# Nanobody substitutions against a HigB family toxin

The target was a bacterial HigB family toxin from a type II toxin-antitoxin system.

Target sequence: MHIISYKKIQEFCKKHAGASHSLQHWYRIVKHESFTTFADVKHLFPSADQVGNFVVFNIGGNKYRLIAFIRYPLKRLFIRHILTHDEYNREKWKEDLWFRSSNN

Starting nanobody, numbered sequentially along the chain: QVQLQESGGGLVQAGGSLRLSCAASGSIISNYEMGWYRQAPGKQRELVAVIDGGDIKYADSVKGRFTISRDNAKNTVYLQMDSLRPEDTAVYYCNAFDYEIPPHDYWGQGTQVTVSS

A model of the two together, with the target as the first chain:
């Protein structure tokens, strides 16, 4: 996958050094993968979940969430948010205009 | 909001060629990831080809036979289909995908392509 962007990982790891190993591990896996559907994502990341337009990854067990938008045709993954568990549960990330449930 | 109209479908013999056109209105195609998808009877819709800027991808089943292109001046995307096979028979859909606000697919009505043996 083409990951947009690694800079969000770097910025989060400056604030949360404990996330570095788990985020680097996630990045290496996803960078070398070619997901064609969410089923492919779920196969490699069984705890991943589709929430509206976003895919939510568990990072470092239950400590962190990485929220991505995945565009499969050109194999692009956009990192929208990287959050602590508490930040994720506040649901402020749902105010992201990219978070839109589409039944069309 | 972009509106898409496909044309150029029809009946063709195996080994023949067709050129599909997708005329866009209401917005500029350079703002979108443009794509061709197809759906055969009883099958799921599948990617055929996609273009965004300098990035192009094809489904393995059409690679080397189909060519996606665009003409920004005519606001139109093309699919050149060469060496057509009976298994290429499907409804072909144009898609425009907007990354910006919010991420959204726009679909054409589709055009039928039928390849006879």
């Amino acid at each position: 996958m083409h990951i947009i962007s690694y800079k969000k990982i770097q910025e989060f790891c400056k604030k949360h050094a404990g996330a570095s190993h788990s985020l680097q591990h996630w990045y290496r896996i996803v960078k070398h993968e070619s997901f064609t559907t969410f089923a492919d994502v779920k196969h490699l990341f069984p705890s991943a979940d589709q929430v509206g337009n976003f895919v939510v990854f568990n990072i470092g067990g239950n400590k962190y969430r990485l929220i991505a938008f995945i565009r499969y045709p050109l194999k692009r993954l956009f990192i929208r948010h990287i959050l602590t568990h508490d930040e994720y549960n506040r649901e402020k990330w749902k105010e992201d205009l990219w978070f839109r449930s589409s039944n069309n | 909001q972009v509106q898409l109209q496909e044309s150029g479908g029809g009946l063709v013999q195996a080994g023949g060629s067709l050129r599909l056109s997708c005329a866009a209105s209401g917005s500029i195609i350079s703002n979108y990831e443009m794509g061709w998808y197809r759906q055969a009877p009883g099958k799921q819709r599948e990617l055929v080809a996609v273009i965004d800027g300098g990035d192009i991808k094809y489904a393995d089943s059409v690679k080397g036979r189909f060519t996606i292109s665009r003409d920004n001046a005519k606001n139109t995307v093309y699919l050149q289909m060469d060496s057509l096979r009976p298994e290429d028979t499907a409804v072909y859909y144009c898609n425009a995908f907007d990354y910006e606000i919010p991420p959204h697919d726009y679909w054409g009505q589709g055009t039928q392509v039928t390849v006879s043996s």

All structures and effects on binding described here came from computational prediction, and none was measured in an experiment.

## D55Q, F97L, P103A and D105F

In the starting binder, D55 touched target L74 and formed a salt bridge with R76, while binder D105 paired with target R71. Binder F97 lay against target F69 and R71, and binder P103 against target F69 and W98.

Replacing all four gave a predicted loss, so the starting sequence remained the working design. The variant could not be placed reliably on the target. Removing two acids while shrinking two nonpolar side chains may have cost both charge pairing and fit.

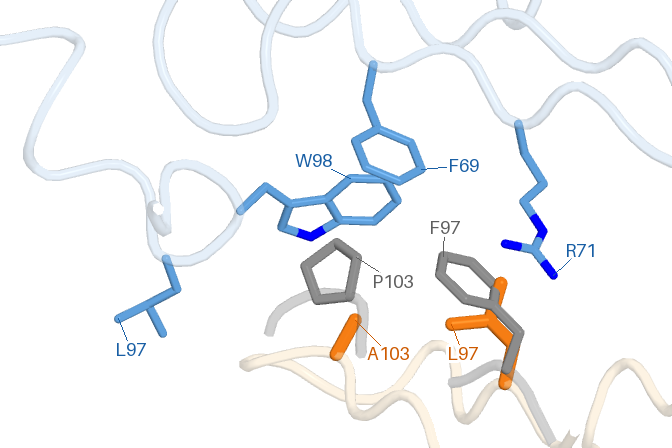
Binder P103A and F97L, overlaid on the earlier pose, with old side chains gray, new ones orange and target F69, R71, L97 and W98 blue. Dashes in these pictures mark polar contacts in a single prediction; the discussion ignores those that don't recur across predictions.

## D105E

Binder D105, in CDR3, formed a salt bridge with target R71. Glutamate kept the charge and added one methylene group.

The substitution was favored by the calculation and entered the working design. E105 retained the bridge and made a hydrogen bond between its backbone and that of target N104. Binder Y106 also reached N104, although binder P103 lost contact with target F69. The longer acid may have let the loop shift while still reaching the arginine.

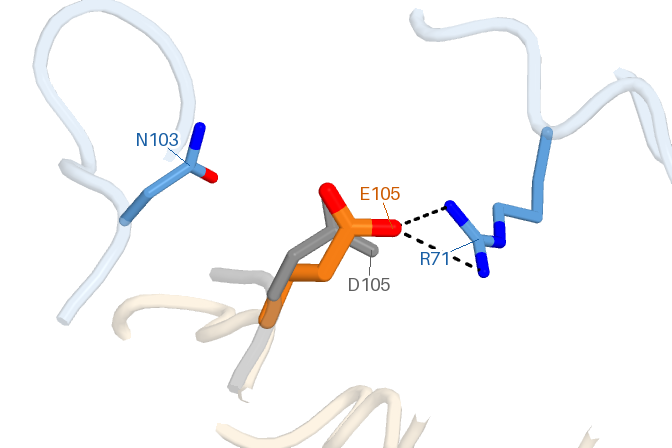
Binder D105E beside target R71 and N103.

## K57R and P102A

Binder K57, in CDR2, sat near the similarly charged target K75. In CDR3, binder P102 rested on target L97.

The pair outperformed the working design in silico, and both were carried forward. R57 remained near target K75 but now packed against it and hydrogen-bonded to the backbone of target P73, plausibly because arginine offers more reach and more donors. A102 kept the L97 contact. Binder Y99 and the I101 backbone engaged target W98, and binder P103 regained target F69, though some other contacts lapsed. Either substitution could have supplied the benefit.

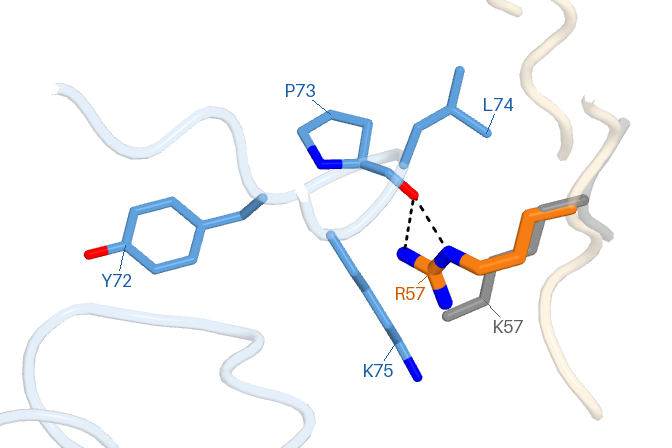
Binder K57R next to target Y72, P73, L74 and K75.

## P103G and Y106F

Binder P103 nestled against target F69, W98 and S101, with a backbone hydrogen bond to S101. Further along CDR3, Y106 touched target N104.

This variant was computed to be unfavorable. G103 only grazed the target, F106 made no consistent contact, and the hydrogen bond from binder I101 to target W98 disappeared. Glycine probably removed both packing surface and loop rigidity, although Y106F may have contributed.

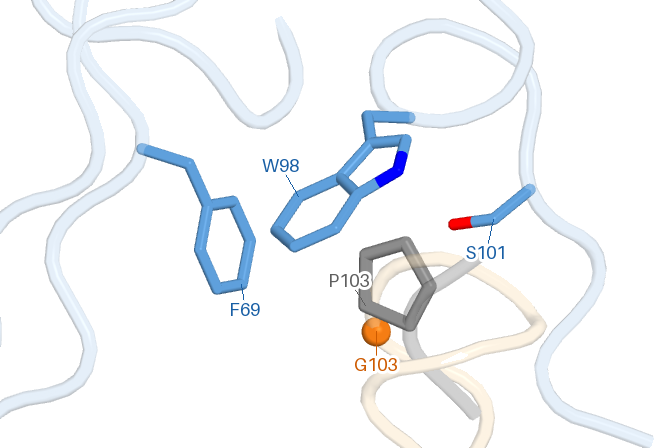
Binder P103G with target F69, W98 and S101.

## V50T, D52L, N95Y and Y99L

In the binder's CDR2, V50 contacted target P73 and L74, and D52 formed a salt bridge with target R76. In its CDR3, N95 hydrogen-bonded to target R71, while Y99 bonded to target R76 and touched F78 and W98.

The result was a large predicted loss. T50 gained a hydrogen bond to R76, but L52 could only pack against that arginine. Y95 lost the R71 bond, and L99 kept just the aromatic contacts. Stripping polar partners from the target's arginines was a plausible cause, though no substitution was isolated.

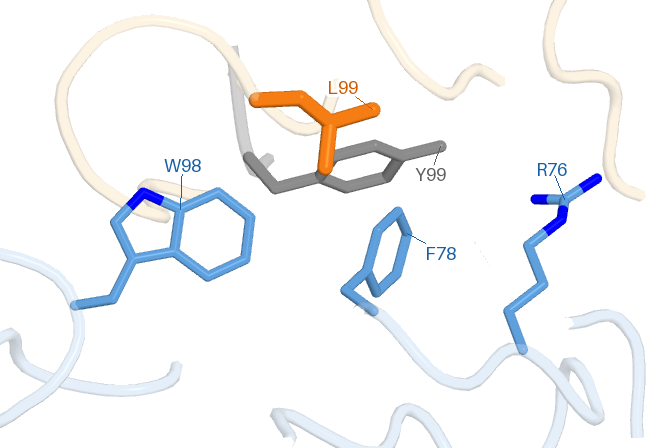
Binder Y99L among target R76, F78 and W98.

## I101A and Y106F

Binder I101 used its backbone to hydrogen-bond to target W98, and binder Y106 leaned on target N104.

The calculation disfavored this pair. A101 preserved the bond, as expected for a main-chain interaction, while F106 again had no stable partner. The recurrence made Y106F a suspect, but a cost from shortening I101 could not be excluded.

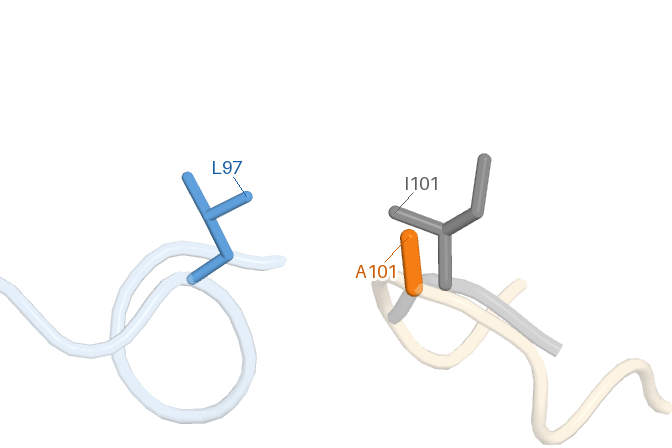
Binder I101A near target L97.

## Y99D and Y106F

Binder Y99 hydrogen-bonded to target R76 and lay against F78 and W98. Binder Y106 contacted target N104.

The variant underperformed in silico. D99 stayed against the two aromatic residues without forming a salt bridge to R76, and F106 again lost its contact. A carboxylate may have been poorly suited to that nonpolar patch, but the accompanying Y106F left this uncertain.

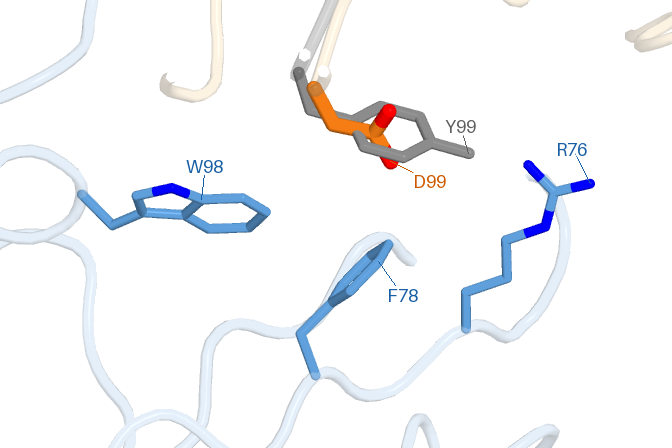
Binder Y99D facing target R76, F78 and W98.

## D55E and Y106W

These substitutions lengthened binder D55, which touched target L74 and paired with R76, and enlarged binder Y106, which met target N104.

Predicted binding was essentially unchanged, and neither was kept. E55 reproduced the aspartate's contacts, whereas W106 only brushed N104. Unless opposing effects cancelled, either acid suited position 55, and close packing against N104 was dispensable.

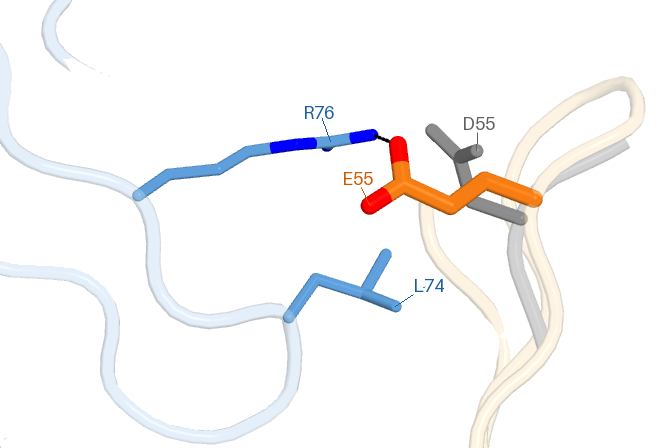
Binder D55E alongside target L74 and R76.

## E33F and P103L

Binder E33, in CDR1, packed against target R71 and L74 and formed a salt bridge with the arginine. Binder P103 sat against target F69, W98 and S101.

The combination was strongly disfavored by the calculation, and no dependable binding arrangement emerged. Phenylalanine could not replace the acid's charge, and leucine lacked proline's backbone constraint. Either change might have unsettled the interface.

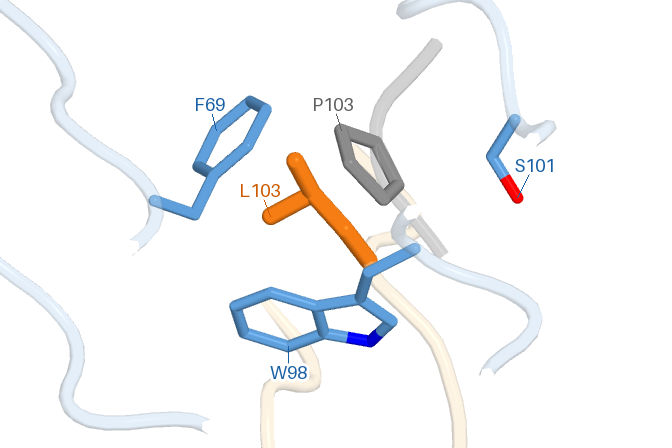
Binder P103L shown with target F69, W98 and S101.

## V50Y and R57K

Binder V50 fitted against target P73 and L74. Binder R57, here returned to lysine, bonded to the backbone of target P73 and packed against K75.

A large predicted loss followed, and the binder's position became too uncertain for contacts to be read. Tyrosine may have been too bulky for the space beside the target loop, while the reversion probably gave up arginine's hydrogen bond.

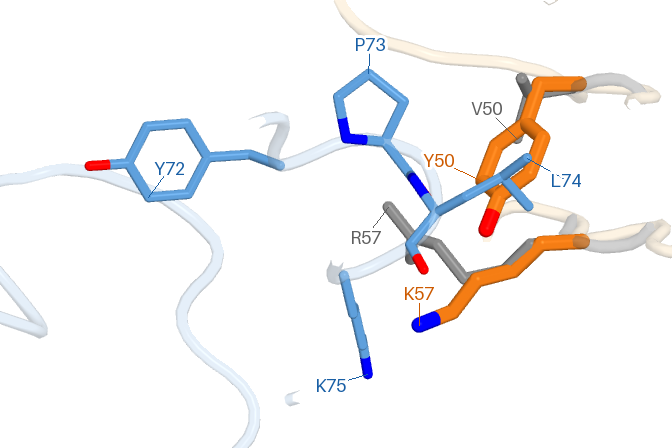
Binder V50Y and R57K, superimposed on the earlier pose, beside target Y72, P73, L74 and K75.

## P103F

Binder P103, which contacted target F69, W98 and S101, was the only residue changed.

Phenylalanine was computed to be unfavorable. It touched the same three target residues, but the backbone hydrogen bonds from binder position 103 to target S101 and from binder I101 to target W98 were gone. This suggested that proline helped shape CDR3, a role that a larger hydrophobic ring could not fill.

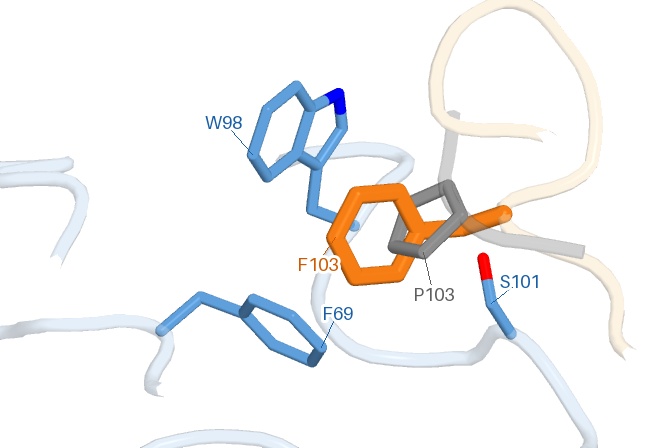
Binder P103F against target F69, W98 and S101.

## Y99A and E100R

Binder Y99 bonded to target R76 and packed against F78 and W98. Its CDR3 neighbor E100 had no persistent contact with the target.

Together the substitutions produced a predicted gain and joined the working design. A99 kept only the W98 contact, and binder R100 found no regular partner, so the contacts did not explain the result. Altered loop conformation or overall charge may have mattered. In this combination, at least, the tyrosine's hydrogen bond was unnecessary.

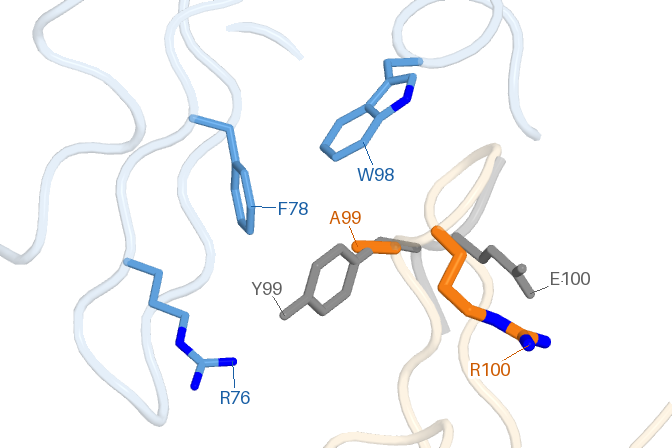
Binder Y99A and E100R with target R76, F78 and W98.

## I101P

Binder I101, in CDR3, met target W98 through a backbone hydrogen bond.

Proline was about neutral in the calculation and was not adopted at this step. The bond persisted, and binder A99 picked up a contact with target F78. Because proline has no backbone NH, position 101 presumably accepted the bond through its carbonyl oxygen, which isoleucine, alanine and proline all provide.

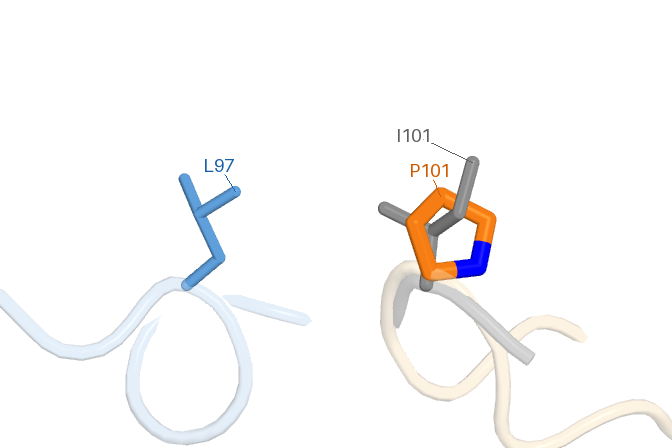
Binder I101P close to target L97.

## F97L and P103R

Binder F97 packed against target F69 and R71. Binder P103 shared the F69 contact and also touched target W98 and S101.

This variant underperformed severely in silico and yielded no trustworthy pose. Leucine offered less flat surface than phenylalanine, while arginine put a flexible, charged chain in place of a compact ring. Packing around target F69 may therefore have weakened at both positions.

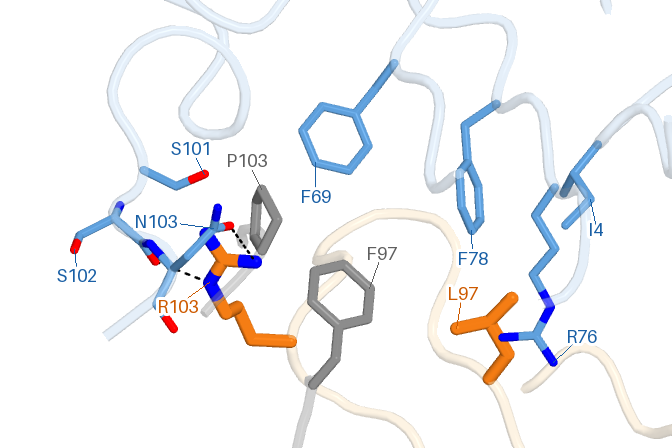
Binder P103R and F97L with target residues including F69, R76, F78 and S101.

## V50I, I51V, D52G and P103W

In the binder's CDR2, V50 touched target P73 and L74, I51 lightly contacted L74, and D52 paired with target R76. Binder P103 lay on target F69, W98 and S101.

The set was computed to be highly unfavorable, with no reliable placement of the binder. Deleting the acid and replacing the proline with a bulky ring seemed likelier causes than the two conservative exchanges, but their effects could not be separated.

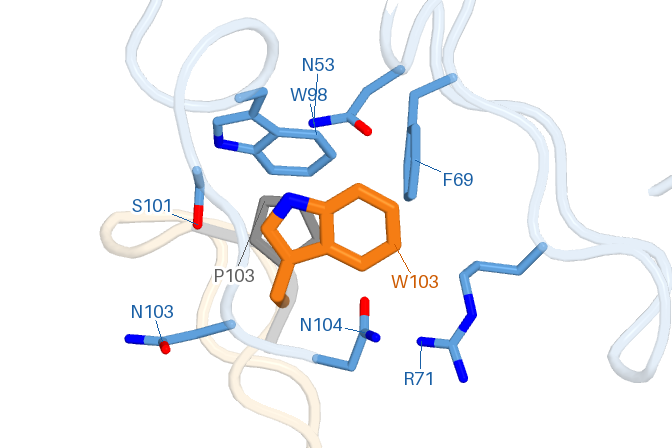
Binder P103W amid target residues including F69, R71, W98 and S101.

## I28D, Y32W, D98I and I101P

Binder I28 and Y32 in CDR1 and D98 in CDR3 made no sustained target contacts. Binder I101 held its backbone bond to target W98.

The calculation favored this variant, and all four substitutions passed into the working design. D28, W32 and I98 still lacked steady contacts, and P101 kept the bond. Binder A99 gained target F78, and binder R100 packed against target W98 despite approaching the positive target R80. Since I101P alone had been neutral, the benefit probably required at least one of the others, perhaps through loop shape.

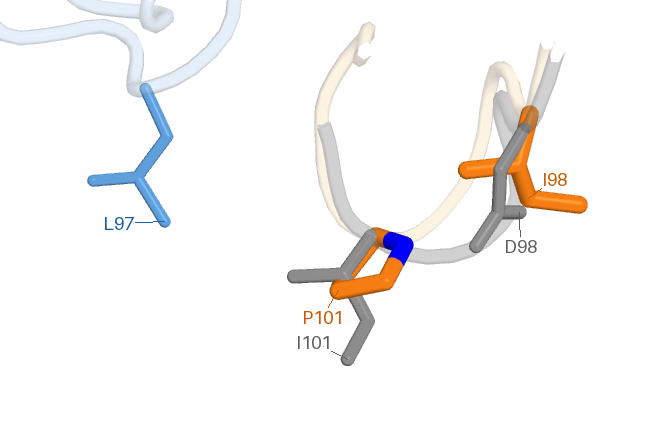
Binder I101P and D98I with target L97.

## E33R and A102L

Binder E33 formed a salt bridge with target R71 and touched L74, while binder A102 rested on target L97.

The predicted loss was large, and the binder adopted a different pose. R33 now hydrogen-bonded to target S102 and the backbones of target L97 and R100, while L102 moved to target L74 and R76. Repulsion between R33 and target R71 plausibly drove the rearrangement, although the larger leucine may have played a part.

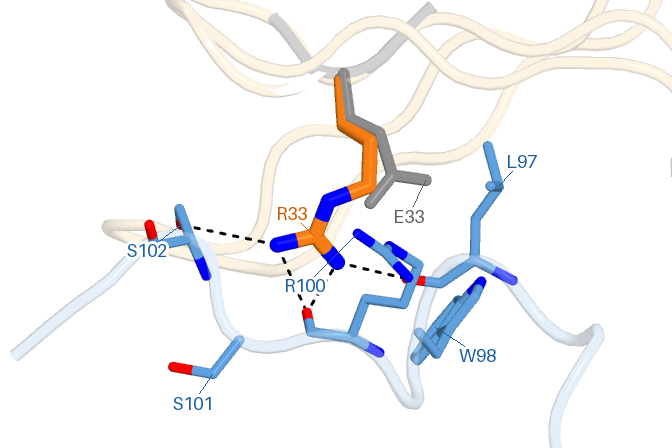
Binder E33R, with the old binder overlaid on the new pose, near target L97, W98, R100, S101 and S102.

## A102F and H104F

In CDR3, binder A102 contacted target L97, and binder H104 only skimmed target S102.

The two phenylalanines made no appreciable difference in silico and were not retained. F102 reached target L97 and W98, and F104 packed against target N103, but binder R100 lost its W98 contact. This part of the loop apparently had room for larger rings without a net benefit from them.

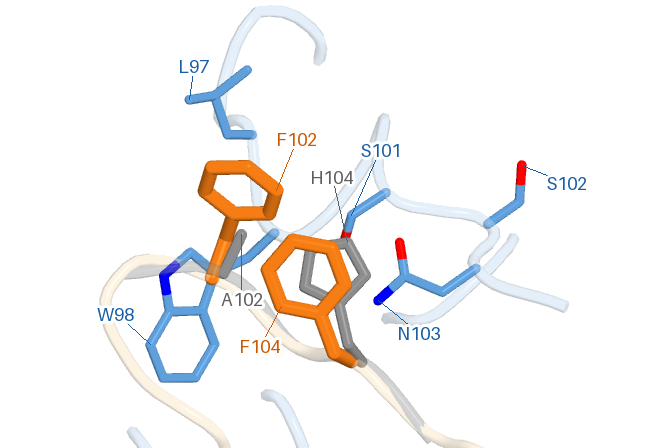
Binder A102F and H104F beside target L97, W98, S101, S102 and N103.

## What the predictions favored for this target

The best design carried I28D, Y32W, K57R, D98I, Y99A, E100R, I101P, P102A and D105E. It showed a large predicted gain over the start, and its interface was modelled with confidence.

Final sequence: QVQLQESGGGLVQAGGSLRLSCAASGSDISNWEMGWYRQAPGKQRELVAVIDGGDIRYADSVKGRFTISRDNAKNTVYLQMDSLRPEDTAVYYCNAFIARPAPHEYWGQGTQVTVSS

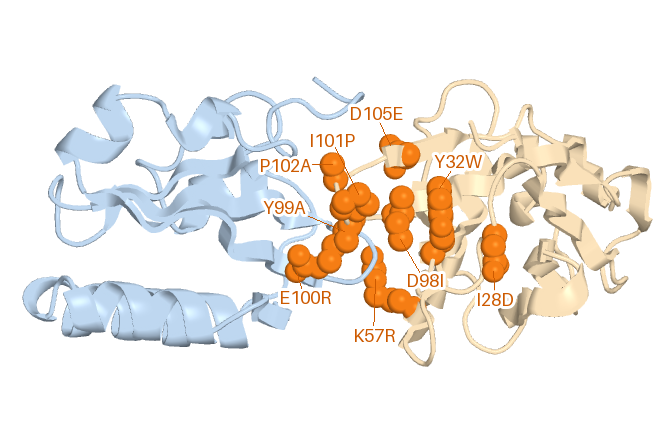
The final complex, with the target pale blue, the binder pale orange and side chains that differ from the start as orange spheres.

The predictions favored acidic partners for the target's arginines: binder E33 and E105 for R71, supported by a hydrogen bond from binder N95, and binder D52 and D55 for R76. Glutamate was preferred at position 105, the only gain traced to a single substitution, while either acid appeared acceptable at 55. Along the target loop from P73 to K75, the favored design used nonpolar binder residues L47 and V50, plus R57 as a hydrogen-bond donor.

Against target F69, F78, L97 and W98, the predictions favored a binder CDR3 with aromatic F97, small A99 and A102, a backbone hydrogen bond from position 101, and proline at 103. Every variant replacing that proline underperformed in silico. The calculations also argued against removing the arginine-facing acids, shrinking F97, placing a bulky ring at 50 or introducing Y106F, although those changes were tested only in combinations.